# Designing a nanobody against ribonuclease VapC

The chosen site on ribonuclease VapC, from Cyanobacteriota, poses a chemical problem: greasy and aromatic side chains lie close to acidic ones on its helices and loops. A binder has to cover the first kind without stripping water from the second and offering nothing in return.

Target sequence: MLVADTNVLIELFQPTANAEAVQAVWASDQDWHLPGLWIPEFRHILLKYLRSGAILLDEALAILADANAQFAHRTISVNTCECLAIAHRHGFSSYVAEFVLLARQLGCPLLTFDRKLLQLFPDVALKPGS

Starting nanobody (VHH): QVQLQESGGGLVQAGDSLRLSCTTSGSILKFRTMGWFRQAPGEEREFGASIFLFGRTKYADSVKGRFTISRDNAKNTVYLQMNSLKAEDTAVYYCAASKRYSLVKEEYYDYWGQGTQVTVSS

Structure prediction before any mutation:
């Protein structure tokens, strides 16, 4: 069981150099969970790929449909008061706090490439391939 | 260099079932789309079925309800279960793969098998 950051989840659908490490984790553990924030974040990442010409519209729509089919039912709410409190304490957005708090709530790792999260939350944050 | 190898083709009677297999030389997980295309004598190659990495499928109208595409990631294999075969299903069947989410247009598939003959006699 783990929580995936959106920057990890995207590697299953639009791979970069990081995809091999992410795919290895997926092969060993398919029990991934995400906070509701993943949906608008994932959609915006696809929009960036569309704007750059890296993917076509019908590709992006197929990716989004597949991601929703696979992960929409794995979306879990977190305590919104605690999201605000942790974001205030560390001086970053409450959006980032949703991933950390979900991982703590579930008692499992948070997979992320975000260096700041890896440094600030070593109790839960893990980089794929480490 | 990835290789795709089809197997399971042959001669069958109308109404019979047949199962095709396509095995990759490396991990099937590197592909976002696997598919089956077919080419009847004197015809252009046409889309049959595709499967995405996470199991969503798409079918040509001519085979929908009769053919089922599936995948076994542990065996690096994609299957095409063909039920209720008809004489018009006679074709060379090609396995194809793409690193992209590209479904029906053969121009988006970069990896192709050599094909396996399926012949359905009436």

All structures here, and every gain, loss or tie, are computed estimates rather than measurements. Residues are numbered sequentially along each chain, not by an antibody scheme.

The nanobody begins by using all three binding loops: Arg32 in CDR1, Phe54 and Arg56 in CDR2, and Arg100, Tyr101 and Tyr108 in CDR3. Each trial changes the current lead, the best design so far, and is compared with it.

## Trial 1: F54L

Problem: Does F54L, in CDR2, improve predicted binding?

Solution: No, it is a large regression. Binder Phe54 lies against target Leu12, Phe13, Trp26, Asp66 and Gln70, whereas the leucine variant cannot be placed reliably. Leucine is greasy too, but probably lacks the broad, flat face this patch needs.

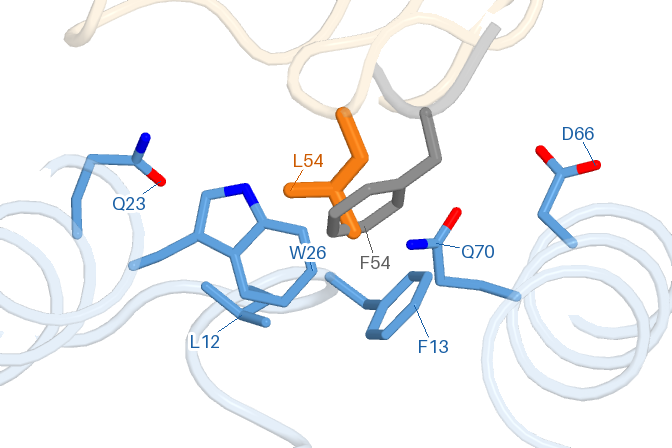
F54L near target Phe13, Trp26 and Gln70, with the old side chain gray, the new one orange and target residues blue. These views use one predicted model apiece and draw its polar contacts as dashes; some don't hold up in repeat predictions, and the text doesn't count them.

## Trial 2: F52R+Y101R

Problem: Is there a predicted binding penalty from F52R+Y101R, in CDR2 and CDR3?

Solution: Yes, a large one. Binder Phe52 only grazes target Ala62 and Asp66, but binder Tyr101 covers target Phe13, Ala62, Ile63 and Asp66, hydrogen-bonding to the last. With both arginines, the binding position becomes uncertain. Nearby acids may not compensate for the lost rings, though neither change can be blamed alone.

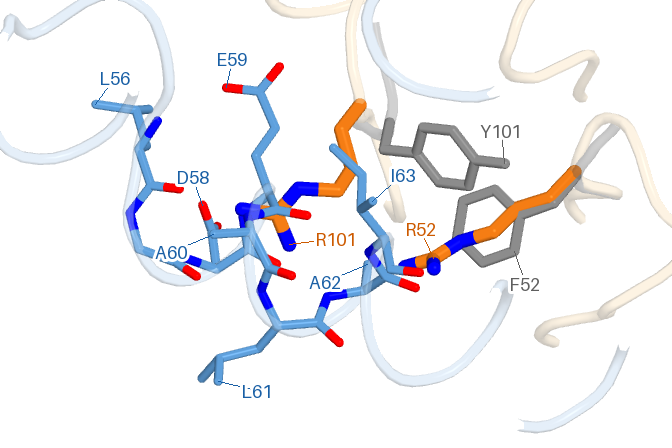
F52R+Y101R laid onto the earlier design's pose, near target Glu59, Ala62 and Ile63.

## Trial 3: F52L

Problem: How would F52L, in CDR2, change the modelled interaction?

Solution: It likely wouldn't. Leu52 rests against target Asp66, which the old ring only brushed. Binder Phe54 gains a backbone hydrogen bond to that aspartate but loses target Leu12, so the effects may cancel. The change is not kept.

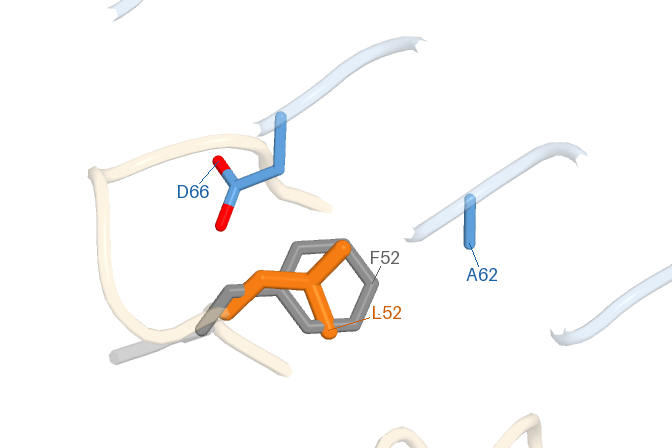
F52L beside target Ala62 and Asp66.

## Trial 4: L29N+F54W

Problem: Is L29N+F54W, in CDR1 and CDR2, predicted to bind more strongly, more weakly or the same?

Solution: More weakly. Asn29 gives up leucine's light touch on target Gln23 and Ala27. Trp54 keeps target Leu12, Phe13, Trp26 and Gln70 but loses Asp66. The larger ring may fit less well, but its effect cannot be separated from the asparagine's.

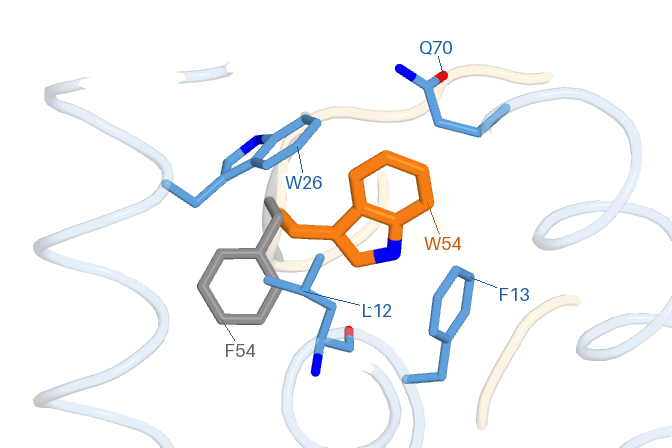
F54W near target Leu12, Phe13, Trp26 and Gln70, with the old binder laid onto the new pose.

## Trial 5: R100S

Problem: Does R100S, in CDR3, represent an improvement in predicted binding?

Solution: No, a regression. Binder Arg100 forms a salt bridge with target Glu59, and with a short, neutral serine there is no dependable pose. The charge pair plausibly helps position the loop.

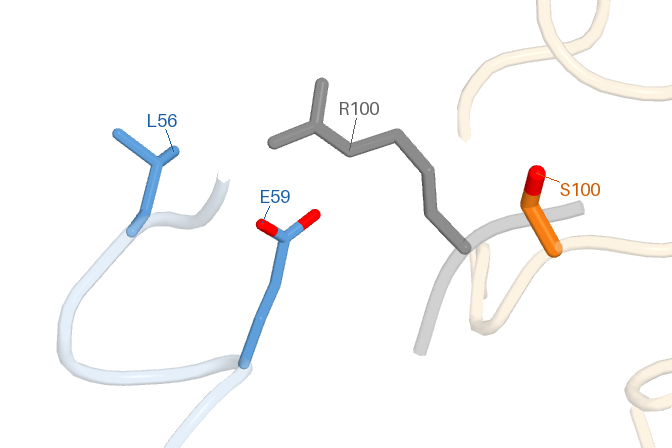
R100S near target Leu56 and Glu59.

## Trial 6: Y101K

Problem: Any predicted binding penalty from Y101K, in CDR3?

Solution: Yes, a penalty. The binder shifts, and Lys101 leaves tyrosine's site to touch target Pro15 and pair with target Glu59. Binder Arg100 loses its bridge to that glutamate, while binder Phe54 and Arg56 lose target Asp66. New contacts, from binder Leu29 to target Gln23 and Gln30 and from binder Leu53 to target Trp26, apparently do not compensate.

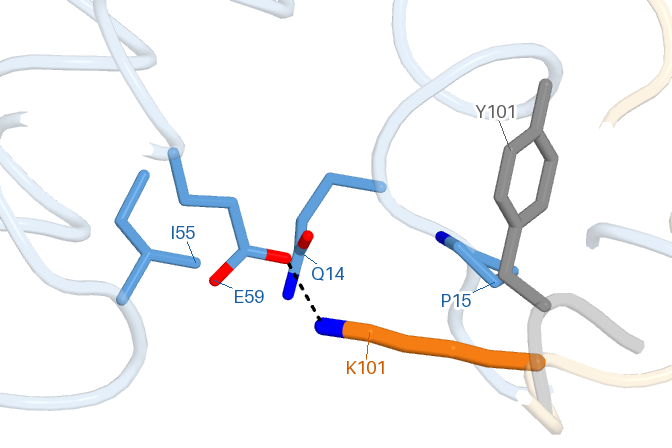
Y101K near target Pro15 and Glu59, with the old binder laid onto the new pose.

## Trial 7: L53F

Problem: How would L53F, in CDR2, alter the computed interaction?

Solution: It would strengthen it. Leu53 skims target Leu12, and Phe53 also reaches lightly to target Trp26. Binder Arg56 gains a hydrogen bond to the backbone of target Ala62, while binder Phe54 loses target Asp66. A ring may suit this aromatic edge, though such faint contacts explain the gain only partly. L53F enters the current lead.

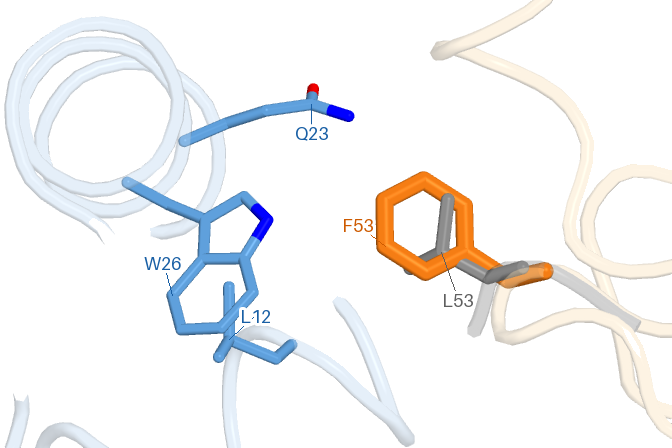
L53F beside target Leu12, Gln23 and Trp26.

## Trial 8: K105R

Problem: Which prediction fits K105R, in CDR3: stronger binder, weaker binder or no change?

Solution: No change. Neither lysine nor arginine holds a lasting contact with the target here, and the charge is the same. The current lead keeps lysine.

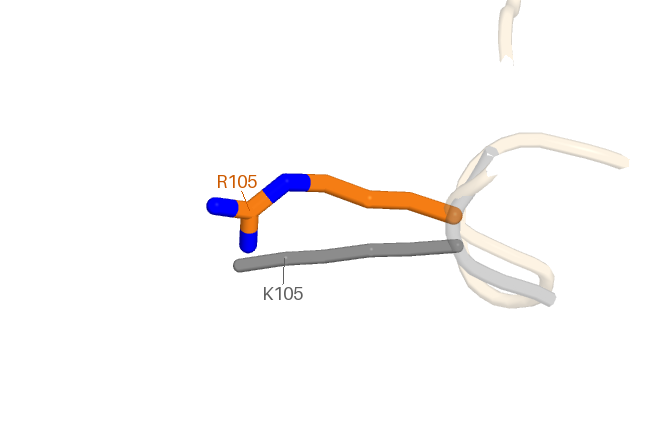
K105R, with no target residue close enough to draw.

## Trial 9: K30E

Problem: Does K30E, in CDR1, improve computed binding?

Solution: No; it is neither better nor worse. Neither side chain engages the target consistently, which probably explains why even a charge reversal goes unnoticed. Lys30 stays.

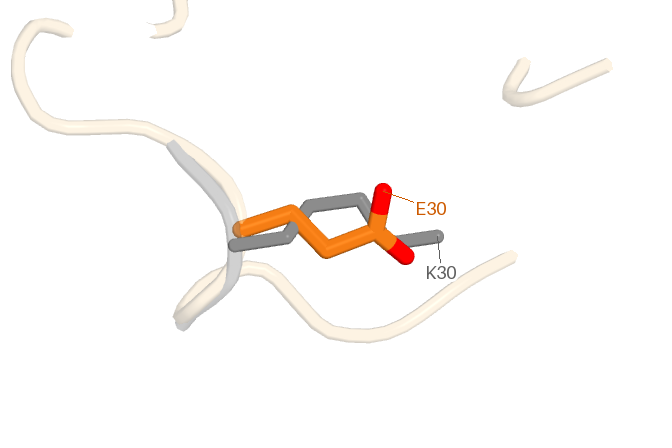
K30E, with no target residue near enough to show.

## Trial 10: F52L

Problem: Is there a predicted penalty from F52L now that the binder carries Phe53?

Solution: None; it is a bonus. Leu52 just brushes target Asp66 and drops the ring's faint touch on target Ala62. Binder Leu29 now meets target Ala27 and binder Arg32 meets target Leu12, although binder Arg56 loses its hydrogen bond to Ala62. The same change was neutral beside Leu53, so the benefit seems to depend on its neighbor, perhaps through how the loop settles. The current lead becomes F52L+L53F.

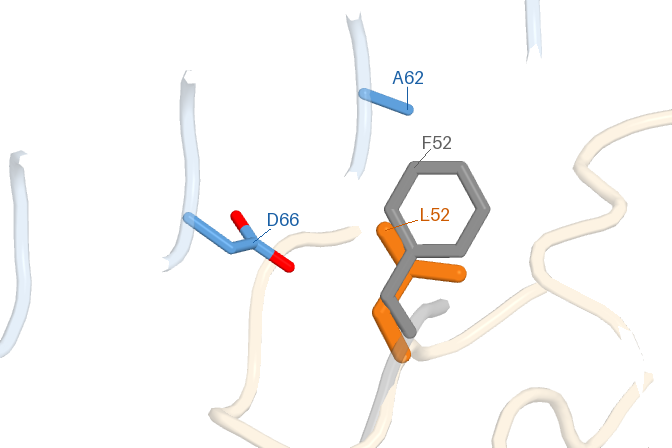
F52L next to target Ala62 and Asp66.

## Trial 11: L29P+Y101A

Problem: How would L29P+Y101A, in CDR1 and CDR3, change the predicted interaction?

Solution: It would weaken it greatly. Binder Leu29 contacts target Ala27, and binder Tyr101 spans target Phe13, Ala62, Ile63 and Asp66. The variant has no trustworthy placement. Alanine removes both ring and hydroxyl, and proline may distort CDR1; either could contribute.

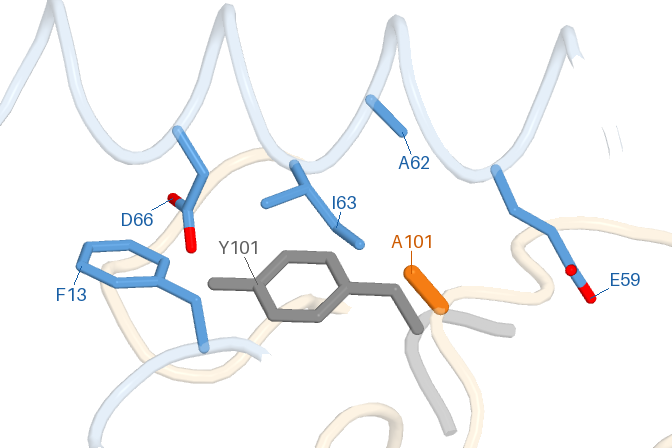
Y101A near target Phe13, Ala62, Ile63 and Asp66.

## Trial 12: L52H+Y108F

Problem: Sort L52H+Y108F, in CDR2 and CDR3, by prediction: stronger binder, weaker binder or no change?

Solution: Weaker binder. His52 grazes target Ala62 as well as the Asp66 that leucine touched, and Phe108 retains tyrosine's contact with target Leu56. These similar contacts do not explain the loss or show which change causes it.

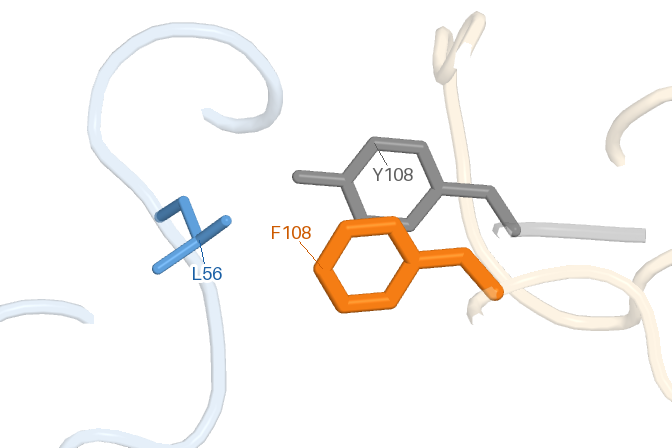
Y108F beside target Leu56.

## Trial 13: Y101H

Problem: Is Y101H, in CDR3, a predicted improvement in binding?

Solution: No, a large regression. Histidine keeps target Phe13 and Ile63 but loses Ala62 and Asp66, including the hydrogen bond. Binder Phe54 regains target Asp66, but binder Arg56 loses its salt bridge there, and binder Leu29 leaves target Ala27. The smaller ring seems unable to reach both the greasy patch and the acid.

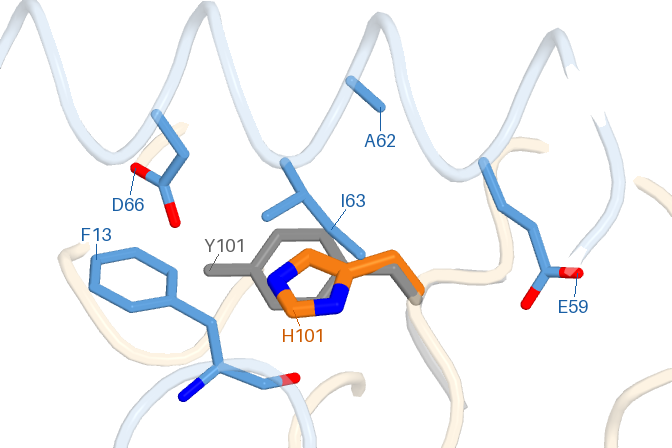
Y101H among target Phe13, Ala62, Ile63 and Asp66.

## Trial 14: K105R

Problem: Any predicted penalty from K105R on the F52L+L53F lead?

Solution: None, and no bonus either. Unlike the unengaged lysine, Arg105 now lies against target Leu56 and forms a salt bridge with target Asp58. However, binder Leu29 loses target Ala27 and binder Phe54 loses target Phe71, which may offset the gain. The change is not adopted.

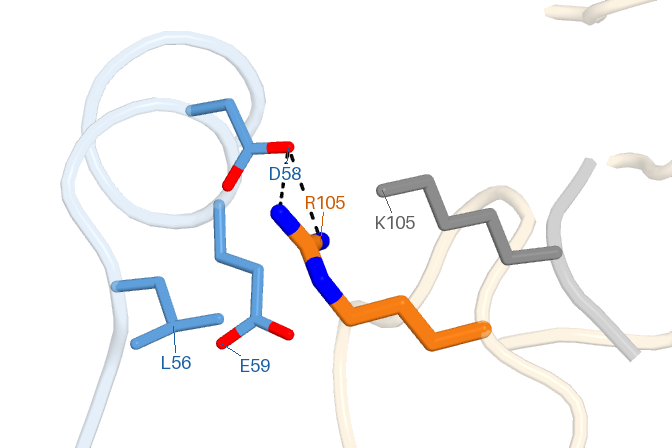
K105R near target Leu56, Asp58 and Glu59.

## Trial 15: Y101M

Problem: How would Y101M, in CDR3, affect the modelled interaction?

Solution: It would weaken it sharply. Tyrosine's fit against target Phe13, Ala62, Ile63 and Asp66 gives way to an uncertain pose. Methionine offers a greasy chain but neither a rigid ring nor a hydroxyl, suggesting that hydrophobicity alone is not enough.

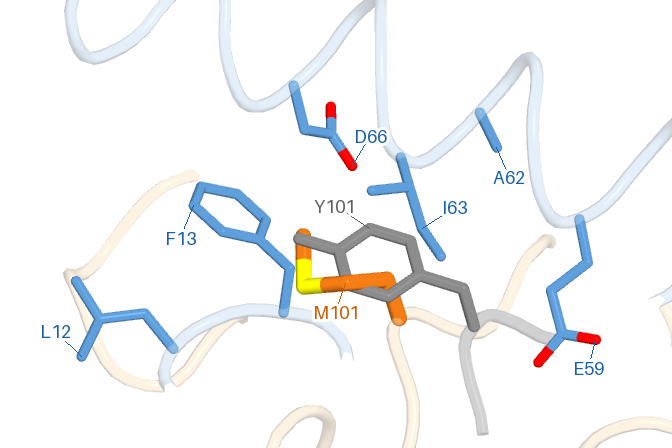
Y101M near target Phe13, Ala62, Ile63 and Asp66.

## Trial 16: F53V

Problem: Does F53V, in CDR2, give a stronger, weaker or unchanged binder in the prediction?

Solution: A weaker one. In the current lead, Phe53 sits against target Trp26, whereas valine only skims target Leu12. Binder Phe54 also loses target Phe71. Like the original leucine, valine probably lacks the reach and flat surface to engage the tryptophan well.

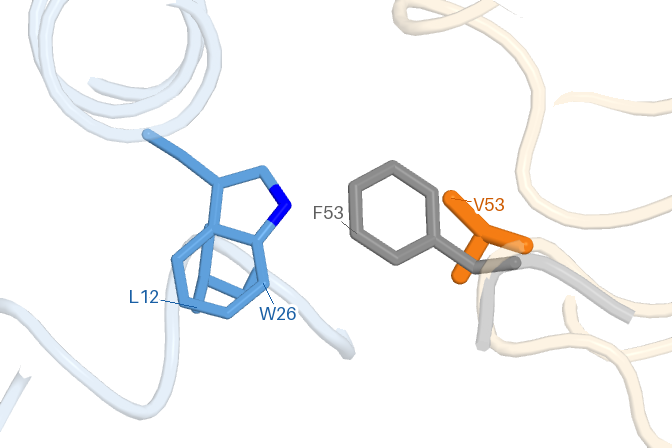
F53V beside target Leu12 and Trp26.

## Trial 17: K58Y+K105R

Problem: Does K58Y+K105R, in CDR2 and CDR3, improve predicted binding?

Solution: Yes, an improvement. Neither lysine holds onto the target. Binder Tyr58 lightly touches target Ala62, while binder Arg105 lies on target Leu56 and bridges to target Asp58 and Glu59. Binder Arg100 gains a hydrogen bond to the backbone of target Ala54, binder Leu103 gains target Ala62, and binder Phe54 regains target Asp66. Contacts with target Ala27 and Phe71 are lost.

K105R alone was neutral on this same lead, so Tyr58 appears to matter, perhaps by helping CDR3 settle. Whether it would help without the arginine is untested. Both changes join the current lead.

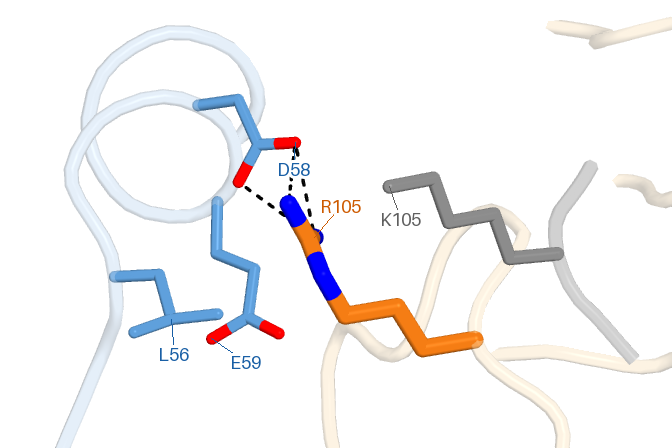
K105R beside target Leu56, Asp58 and Glu59.

## Trial 18: L103N

Problem: Is there a predicted binding penalty from L103N, in CDR3?

Solution: Yes, a penalty. Binder Leu103 lies along target Asp58, Glu59 and Ala62, whereas asparagine only brushes Asp58. Binder Arg100 also loses its hydrogen bond to target Ala54. Acidic side chains have nonpolar stems, and leucine probably covers these better than a small polar amide does.

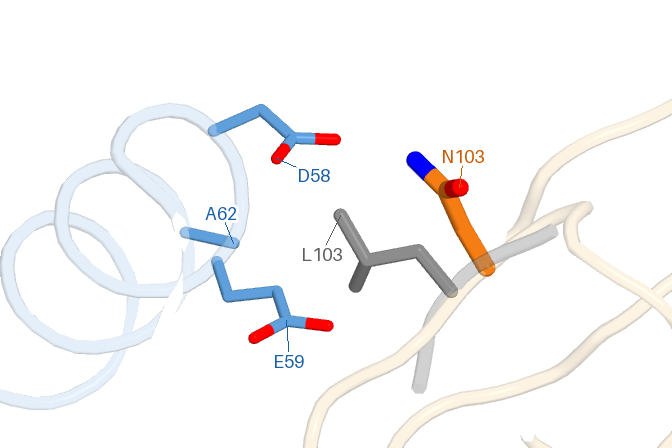
L103N near target Asp58, Glu59 and Ala62.

## The resulting design: F52L+L53F+K58Y+K105R

The best design overall comes from trial 17. It is predicted to bind far better than the starting nanobody, and its interface is modelled with confidence.

Final sequence: QVQLQESGGGLVQAGDSLRLSCTTSGSILKFRTMGWFRQAPGEEREFGASILFFGRTYYADSVKGRFTISRDNAKNTVYLQMNSLKAEDTAVYYCAASKRYSLVREEYYDYWGQGTQVTVSS

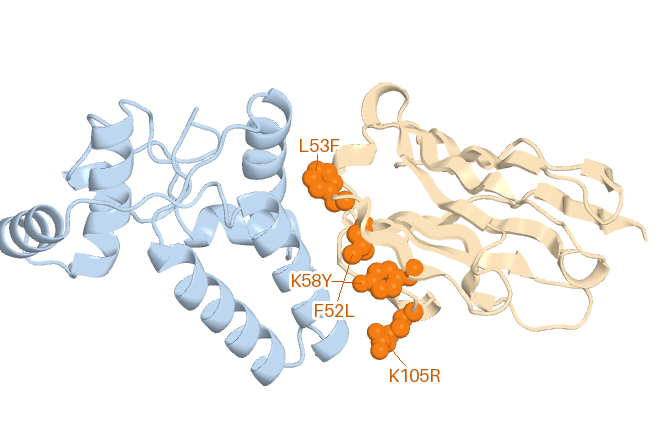
The whole final complex, with the target pale blue, the binder pale orange and side chains that differ from the start as orange spheres.

## What this target wants from a binder

The predictions favor an aromatic core. Binder Tyr101 covers target Phe13, Ala62 and Ile63 while hydrogen-bonding to Asp66, and every variant that replaces it fares worse. Binder Phe54 covers target Phe13, Trp26, Asp66 and Gln70, and binder Phe53 adds a second ring against Trp26.

Around that core, they favor arginines facing acids: binder Arg100 with target Glu59, Arg105 with target Asp58 and Glu59, and Arg56 with target Asp66. Nonpolar cover comes from binder Leu103 along the acidic helix and Tyr108 on target Leu56, while binder Arg32 hydrogen-bonds to the backbone of target Leu12. Leu52 is preferred once Phe53 is present, and Tyr58 with Arg105 is favored as a pair.

The predictions argue against trading the core rings for smaller, flexible or charged side chains, removing the charge at binder position 100, or putting a small polar residue at 103. A new salt bridge does not by itself improve predicted binding, and a change that is neutral on one lead may help on another.